A binder for this site on a bacterial DUF2914 domain-containing protein had to cover a chemically mixed surface. Aromatic and aliphatic side chains lay among acidic and basic ones on a set of strands, with a helical segment and a loop nearby. The problem was to bury the greasy parts without leaving charges or backbone polar groups short of partners.

Target sequence: MIILTGEQMFTIIGSMAIEIDEPIKVGAVFSRGEVRPVWFSWKGRQVKIKETAFTWKSREGRAVILHFSVTDGQGLYEVCYNKESLGWRITKSEEQ

Starting binder, a 64-residue miniprotein: MMTIKDALFLFAKEVLKVIRKNPKNKKKRKKELRKLLKEYERIIRALGGDDDIEIDFKFVDEED

The two are predicted to dock like this:
């Protein structure tokens, strides 16, 4: 799947990304007030993060949620970290 | 219906494409990613952008 410019964004709407909301186990590095996931377990599989495309933040009430768009080289996933509950969840998956 | 989260997920696909095109040239990769970010910031704003959304390329530049 190729992500193109905004003019072609409408053509990409048929993407096979799956909406999810499940807790997961994540191996992460915490350094200098920053967090970086390096692997997670989901559906009995261990997904080793090869690359992190980018991160973004959102808020749920007063909780700050850190979102990580990551790949294991085959699929693209979004995992998130709730800074209030200290829990991790997977929120999107698009596997090849 | 396209949401902001959907747009950010599609943006992630474009970011990975840039990373893979420039695996060893961090300077060129960073320049291309800034261009892509500007384009997607306009798209996010058109979808009813949220001031709480903060995009960070730090992990990309460190090859995490």
């Amino acid at each position: 799947m190729i992500i193109l410019t905004g003019e072609q964004m409408f053509t990409i709407i048929g993407s096979m990304a799956i909406e999810i909301d499940e807790p997961i186990k994540v191996g992460a590095v915490f350094s200098r007030g920053e967090v970086r996931p390096v692997w997670f377990s989901w559906k009995g599989r261990q997904v080793k993060i090869k690359e992190t495309a980018f991160t973004w933040k959102s808020r749920e009430g007063r909780a700050v949620i850190l979102h990580f768009s990551v790949t294991d080289g085959q699929g693209l996933y979004e995992v998130c970290y709730n800074k209030e509950s200290l829990g991790w969840r997977i929120t999107k998956s698009e596997e090849q | 219906m396209m949401t902001i989260k959907d747009a950010l997920f599609l943006f992630a696909k474009e970011v990975l494409k840039v990373i893979r095109k420039n695996p060893k040239n961090k300077k060129k990769r960073k320049k291309e990613l800034r261009k892509l970010l500007k384009e997607y910031e306009r798209i996010i704003r058109a979808l009813g952008g949220d001031d709480d959304i903060e995009i960070d390329f730090k992990f990309v530049d460190e090859e995490d």

The starting binder laid its first helix across the site and paired a short strand with the target's backbone. Each step edited the running best and was compared with it. All structures and outcomes here were model predictions, untested by experiment.

## Step 1: Positions 5 and 10

K to R at position 5, together with L to F at position 10, had no predicted effect on binding. In the binder's first helix, R5 lay against target W56 as the lysine had, probably because both offer a long aliphatic stem. F10 kept the leucine's contact with target I12 but lost M9. Neither edit was kept.

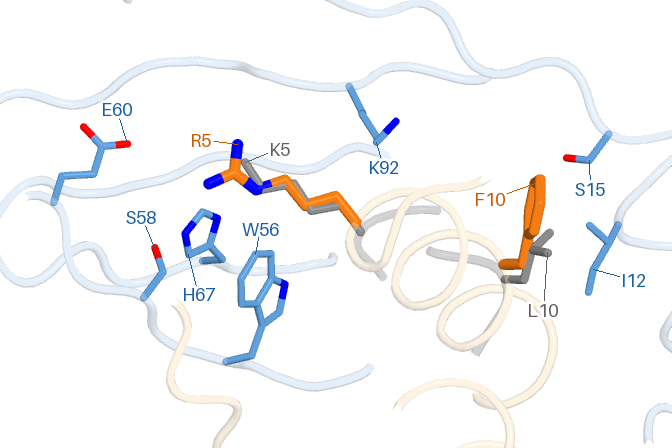
K to R at position 5 and L to F at position 10 near target I12 and W56, with old side chains gray, new ones orange and target residues blue. The close-ups each come from a single predicted structure, whose polar contacts are dashed; the text follows the consensus of the predictions, so the two can differ.

## Step 2: Position 14

Following E to D at position 14, the complex showed unchanged predicted binding. The shorter acid no longer reached target L4, and the pose shifted, bringing binder K13 against target E94 and binder D56 against target T55. The L4 contact seemed dispensable, or else was compensated. The running best stood.

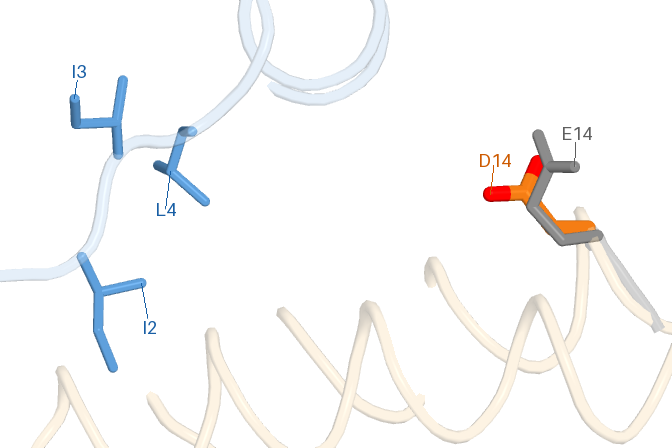
E to D at position 14, with target I2, I3 and L4.

## Step 3: Position 19

With I to R at position 19, the binder was predicted to hold the target more tightly. The isoleucine, on the first helix, had only grazed target E51. Arginine formed a salt bridge with it and hydrogen-bonded to the backbone of target T52 and A53, so a long, positive donor apparently suited this polar spot. As the pose shifted, binder L16 also reached E51, while binder K13 and F57 lost contacts with target S15 and F54, respectively. This became the running best.

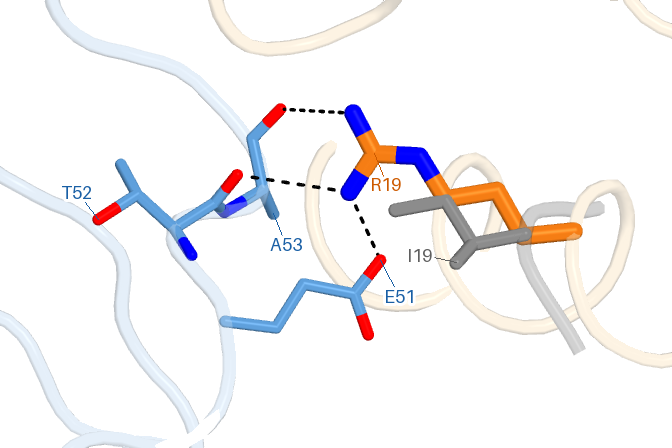
I to R at position 19, with target E51, T52 and A53.

## Step 4: Positions 13 and 43

K to L at position 13, paired with I to K at position 43, was computed to be unfavorable. Binder K13 had rested on target L76 and formed a salt bridge with E94; leucine kept only the L76 contact. In the second helix, K43 brushed target F10, where isoleucine had made no lasting contact. The lost charge pair was a plausible cause, though the edits were not separated. Both were discarded.

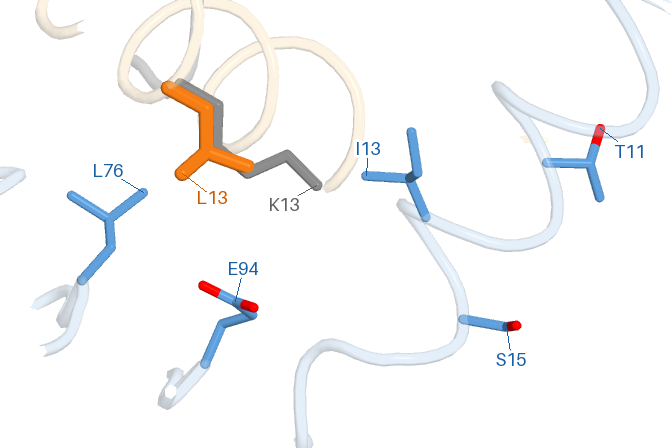
K to L at position 13, with target residues including L76 and E94.

## Step 5: Positions 12 and 59

Following A to I at position 12 and F to T at position 59, predicted binding was severely impaired. The alanine had faced target F54 and L76 from the first helix. Isoleucine also reached S69, but binder L8 lost target F54 and binder F9 lost target Y77 and E78, as though the helix had been wedged away. In the third helix, T59 gave up the phenylalanine's packing on target T52, F54 and T55. This step alone could not apportion the blame, and neither edit was kept.

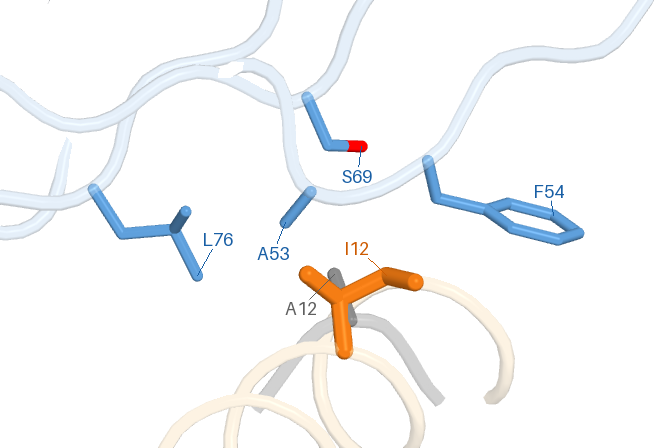
A to I at position 12, with target A53, F54, S69 and L76.

## Step 6: Positions 16 and 54

With L to E at position 16 and E to D at position 54, the binder was predicted to bind far more loosely. Binder L16 had covered target E51, A53 and T71; glutamate lost T71 and put a negative charge beside E51. On the binder's strand, D54 kept the backbone hydrogen bond to target K57 but lost the salt bridge. Both charge repulsion and the missing ion pair could have contributed. The pair was dropped.

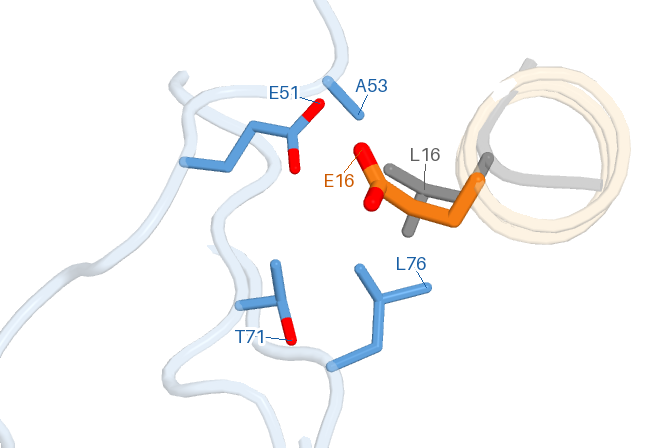
L to E at position 16, with target E51, A53, T71 and L76.

## Step 7: Position 9

F to W at position 9 was neutral in the predictions. The phenylalanine, on the first helix, had nestled among target A17, L76, Y77, E78, K92 and E94. Tryptophan preserved all of this, reached S93 and hydrogen-bonded to E94, while binder K13 lost target L76. The pocket apparently accepted a larger ring without rewarding it, and F9 stayed.

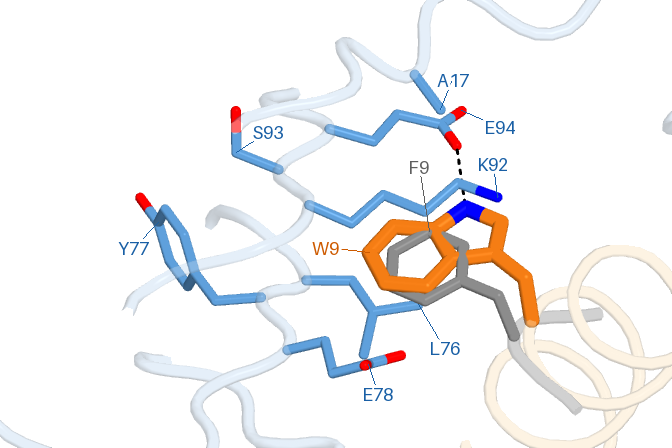
F to W at position 9, with target A17, L76, Y77, E78 and K92 to E94.

## Step 8: Position 8

Following L to Q at position 8, predicted binding fell sharply. The leucine had lain against target F54 and W56. With glutamine the complex could not be modelled reliably, leaving no new contacts to interpret. A polar amide was probably a poor cover for this aromatic patch. L8 was retained.

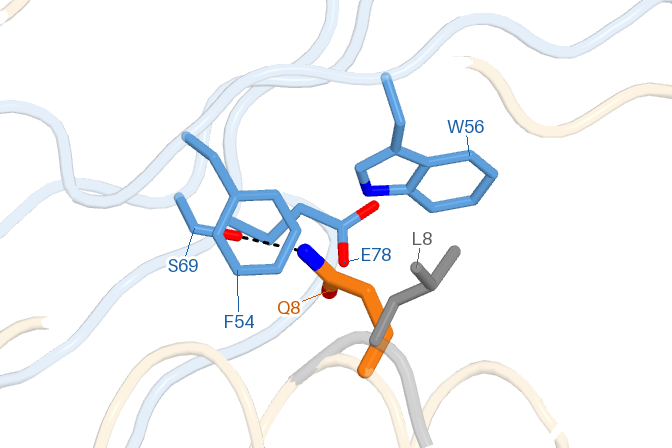
L to Q at position 8, with target F54, W56, S69 and E78.

## Step 9: Position 16

With L to M at position 16, the binder was expected to bind more loosely. Methionine touched the same target residues, E51, A53 and T71, so the contacts did not explain the loss. Leucine's branched, less flexible shape may have fitted better, and it was kept.

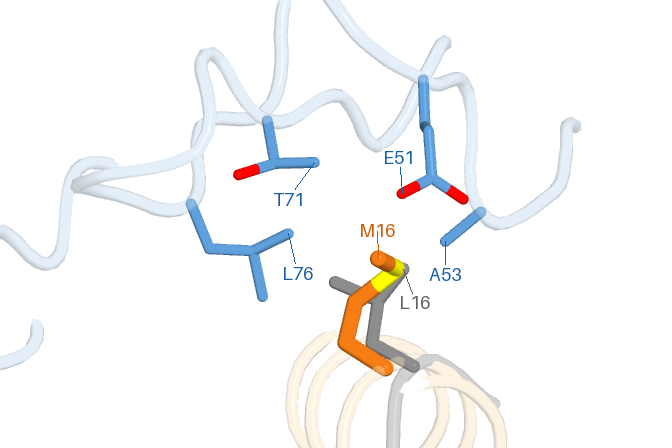
L to M at position 16, with target E51, A53, T71 and L76.

## Step 10: Position 9

F to K at position 9 was predicted to be strongly unfavorable. Lysine formed a salt bridge with target E94 and still touched A17 and K92, but abandoned L76, Y77 and E78. The pose shifted, separating binder K5 from target W56 and breaking the salt bridge between binder D6 and target K92. New charge pairing seemed a poor substitute for a ring filling the pocket. The edit was rejected.

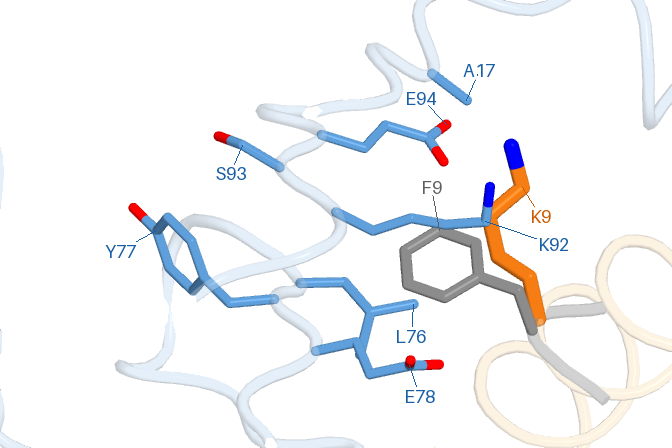
F to K at position 9, with target A17, L76, Y77, E78 and K92 to E94.

## Step 11: Position 52

Following D to N at position 52, the complex showed improved predicted binding. In the loop before the binder's strand, aspartate had only skimmed target K57 and S58. Asparagine made a backbone-to-backbone hydrogen bond with target R59, in effect extending the strand pairing. Since that bond used no side-chain atoms, the neutral amide probably helped by changing how the acidic loop sat. The edit was carried forward.

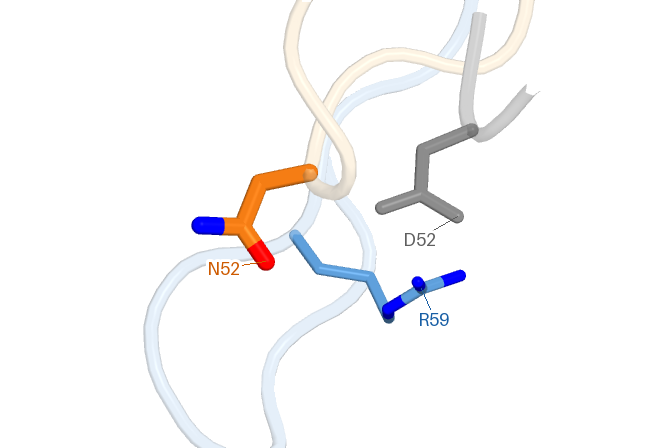
D to N at position 52 beside target R59, with the old binder laid onto the new pose.

## Step 12: Position 60

With V to A at position 60, the modelled binder held the target more loosely. Valine, in the third helix, had packed against target F54, whereas alanine touched T52 instead. The smaller side chain likely left the aromatic ring less well covered. V60 stayed.

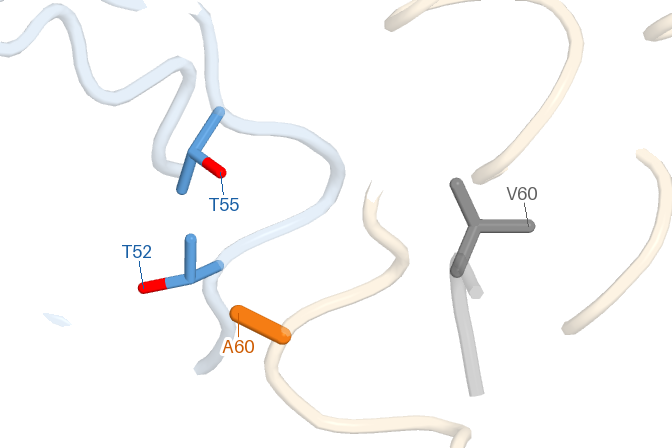
V to A at position 60 near target T52 and T55, with the old binder laid onto the new pose.

## Step 13: Position 51

D to G at position 51 was unfavorable for predicted binding. This binder loop residue had made a backbone hydrogen bond to target R59, and glycine made no persistent contact. Its extra freedom may have loosened the loop, and the edit also removed a negative charge near the arginine. It was not adopted.

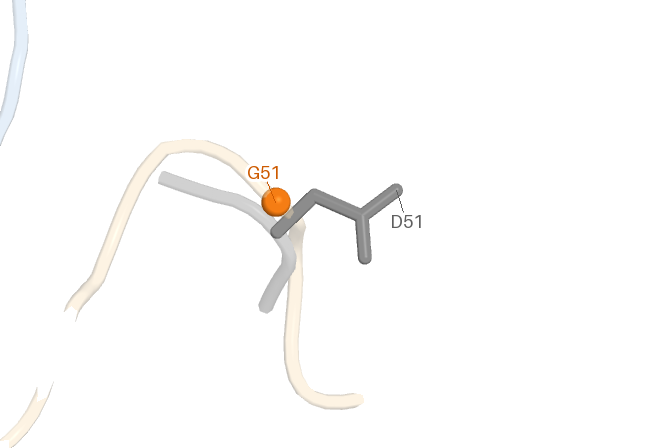
D to G at position 51, with no target residue close enough to draw.

## Step 14: Position 9

Following F to M at position 9, computed binding was greatly impaired. Methionine held only target L76 and K92 of the original pocket, the pose shifted, and binder K5 again left target W56. Alongside the tryptophan and lysine results, this suggested that the pocket needed a broad aromatic ring, with hydrophobicity alone insufficient. F9 remained.

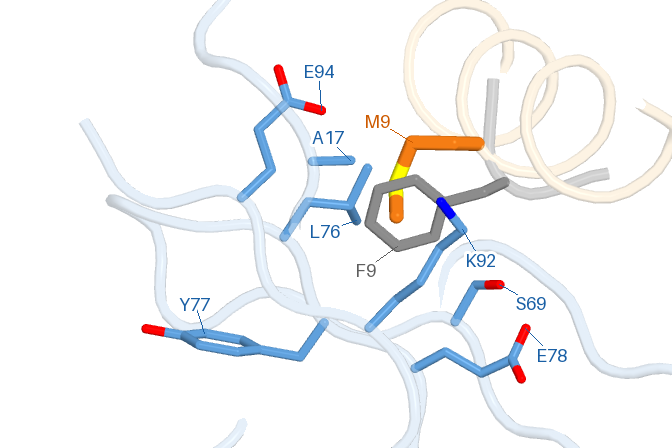
F to M at position 9, with target residues including A17, L76, Y77 and K92.

## Step 15: Position 12

With A to I at position 12, this time alone, the binder was predicted to bind far more loosely. Alanine had sat lightly against target A53, F54, S69 and L76; isoleucine gave no trustworthy pose. There was probably too little room for a branched side chain, and this edit could have been enough to explain step 5. A12 was kept.

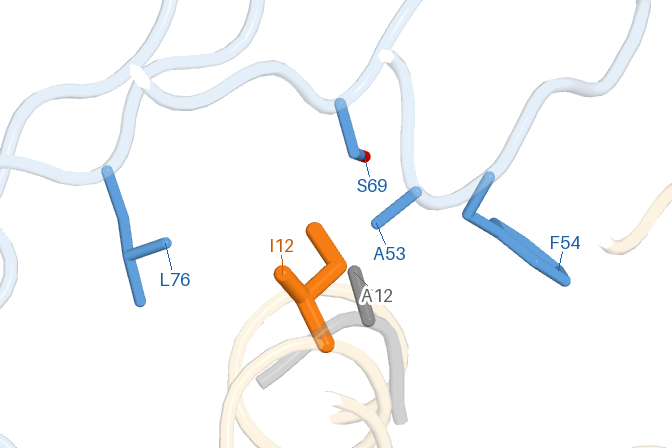
A to I at position 12, with target A53, F54, S69 and L76.

## Step 16: Positions 44 and 59

I to V at position 44, combined with F to K at position 59, was predicted to be favorable. Position 44, in the second helix, had no stable target contact before or after. Binder F59 had by now lost its hold, and lysine just reached target T55. Binder K13 regained target L76, but binder L8 lost target F54 and binder R19 lost its bond to target A53. These mixed changes neither explained the gain nor singled out either edit. Both entered the running best.

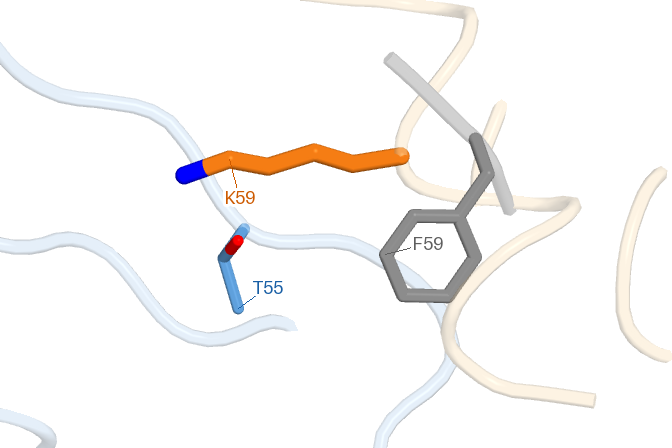
F to K at position 59, with target T55.

## Step 17: Position 61

Following D to L at position 61, predicted binding improved. Neither side chain made steady contact with the target, but nearby binder K59 gained a hydrogen bond to target T55, while binder L10 lost target I12. The effect was presumably indirect: leucine favors helices more than aspartate does and may have steadied the third helix. The edit was kept.

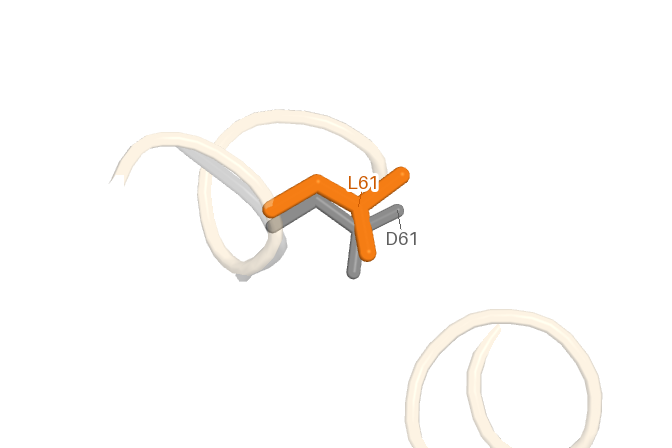
D to L at position 61, with no target residue close enough to draw.

## Step 18: Position 6

With D to K at position 6, the binder was predicted to bind much like the running best. The aspartate, on the first helix, had formed a salt bridge with target K92 while sitting close to the like-charged E19. Lysine only grazed both. Losing an attraction and a repulsion together may have cancelled out, and D6 stayed.

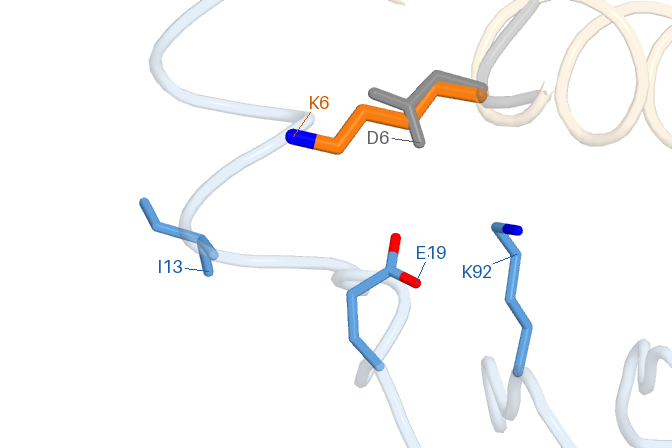
D to K at position 6, with target I13, E19 and K92.

## What the predictions favored

The best design came from step 17 and carried I to R at position 19, I to V at position 44, D to N at position 52, F to K at position 59 and D to L at position 61. Its interface was modelled with confidence, and its predicted binding was far better than at the start.

Final binder: MMTIKDALFLFAKEVLKVRRKNPKNKKKRKKELRKLLKEYERIVRALGGDDNIEIDFKKVLEED

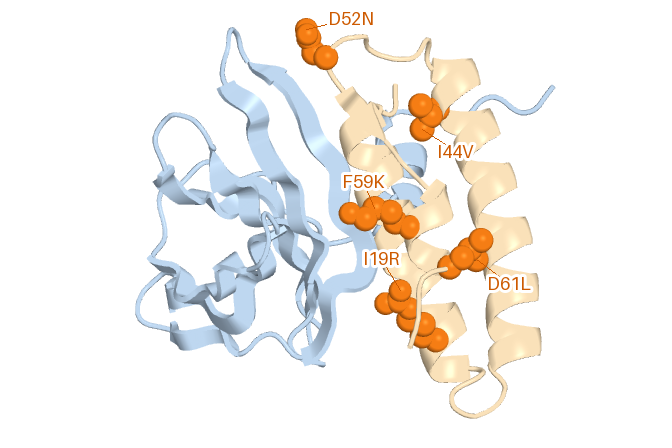
The final complex, with the target pale blue, the binder pale orange and side chains that differ from the start as orange spheres.

On the binder's first helix, the predictions favored an aromatic ring, F or W, at position 9 in the pocket around target L76, and leucine at position 8 against target W56. They preferred a small alanine at position 12, leucine at position 16 over target A53 and T71, and arginine at position 19 beside target E51. Lysine at position 13, paired with target E94, seemed worth keeping on less direct evidence.

Further along the binder, they favored backbone pairing from N52 and E54 to target R59 and K57, valine at position 60 against target F54, and leucine over aspartate at position 61. They disfavored glutamine at position 8, flexible nonaromatic chains at position 9, branched bulk at position 12, methionine and probably an acid at position 16, glycine at position 51 and alanine at position 60.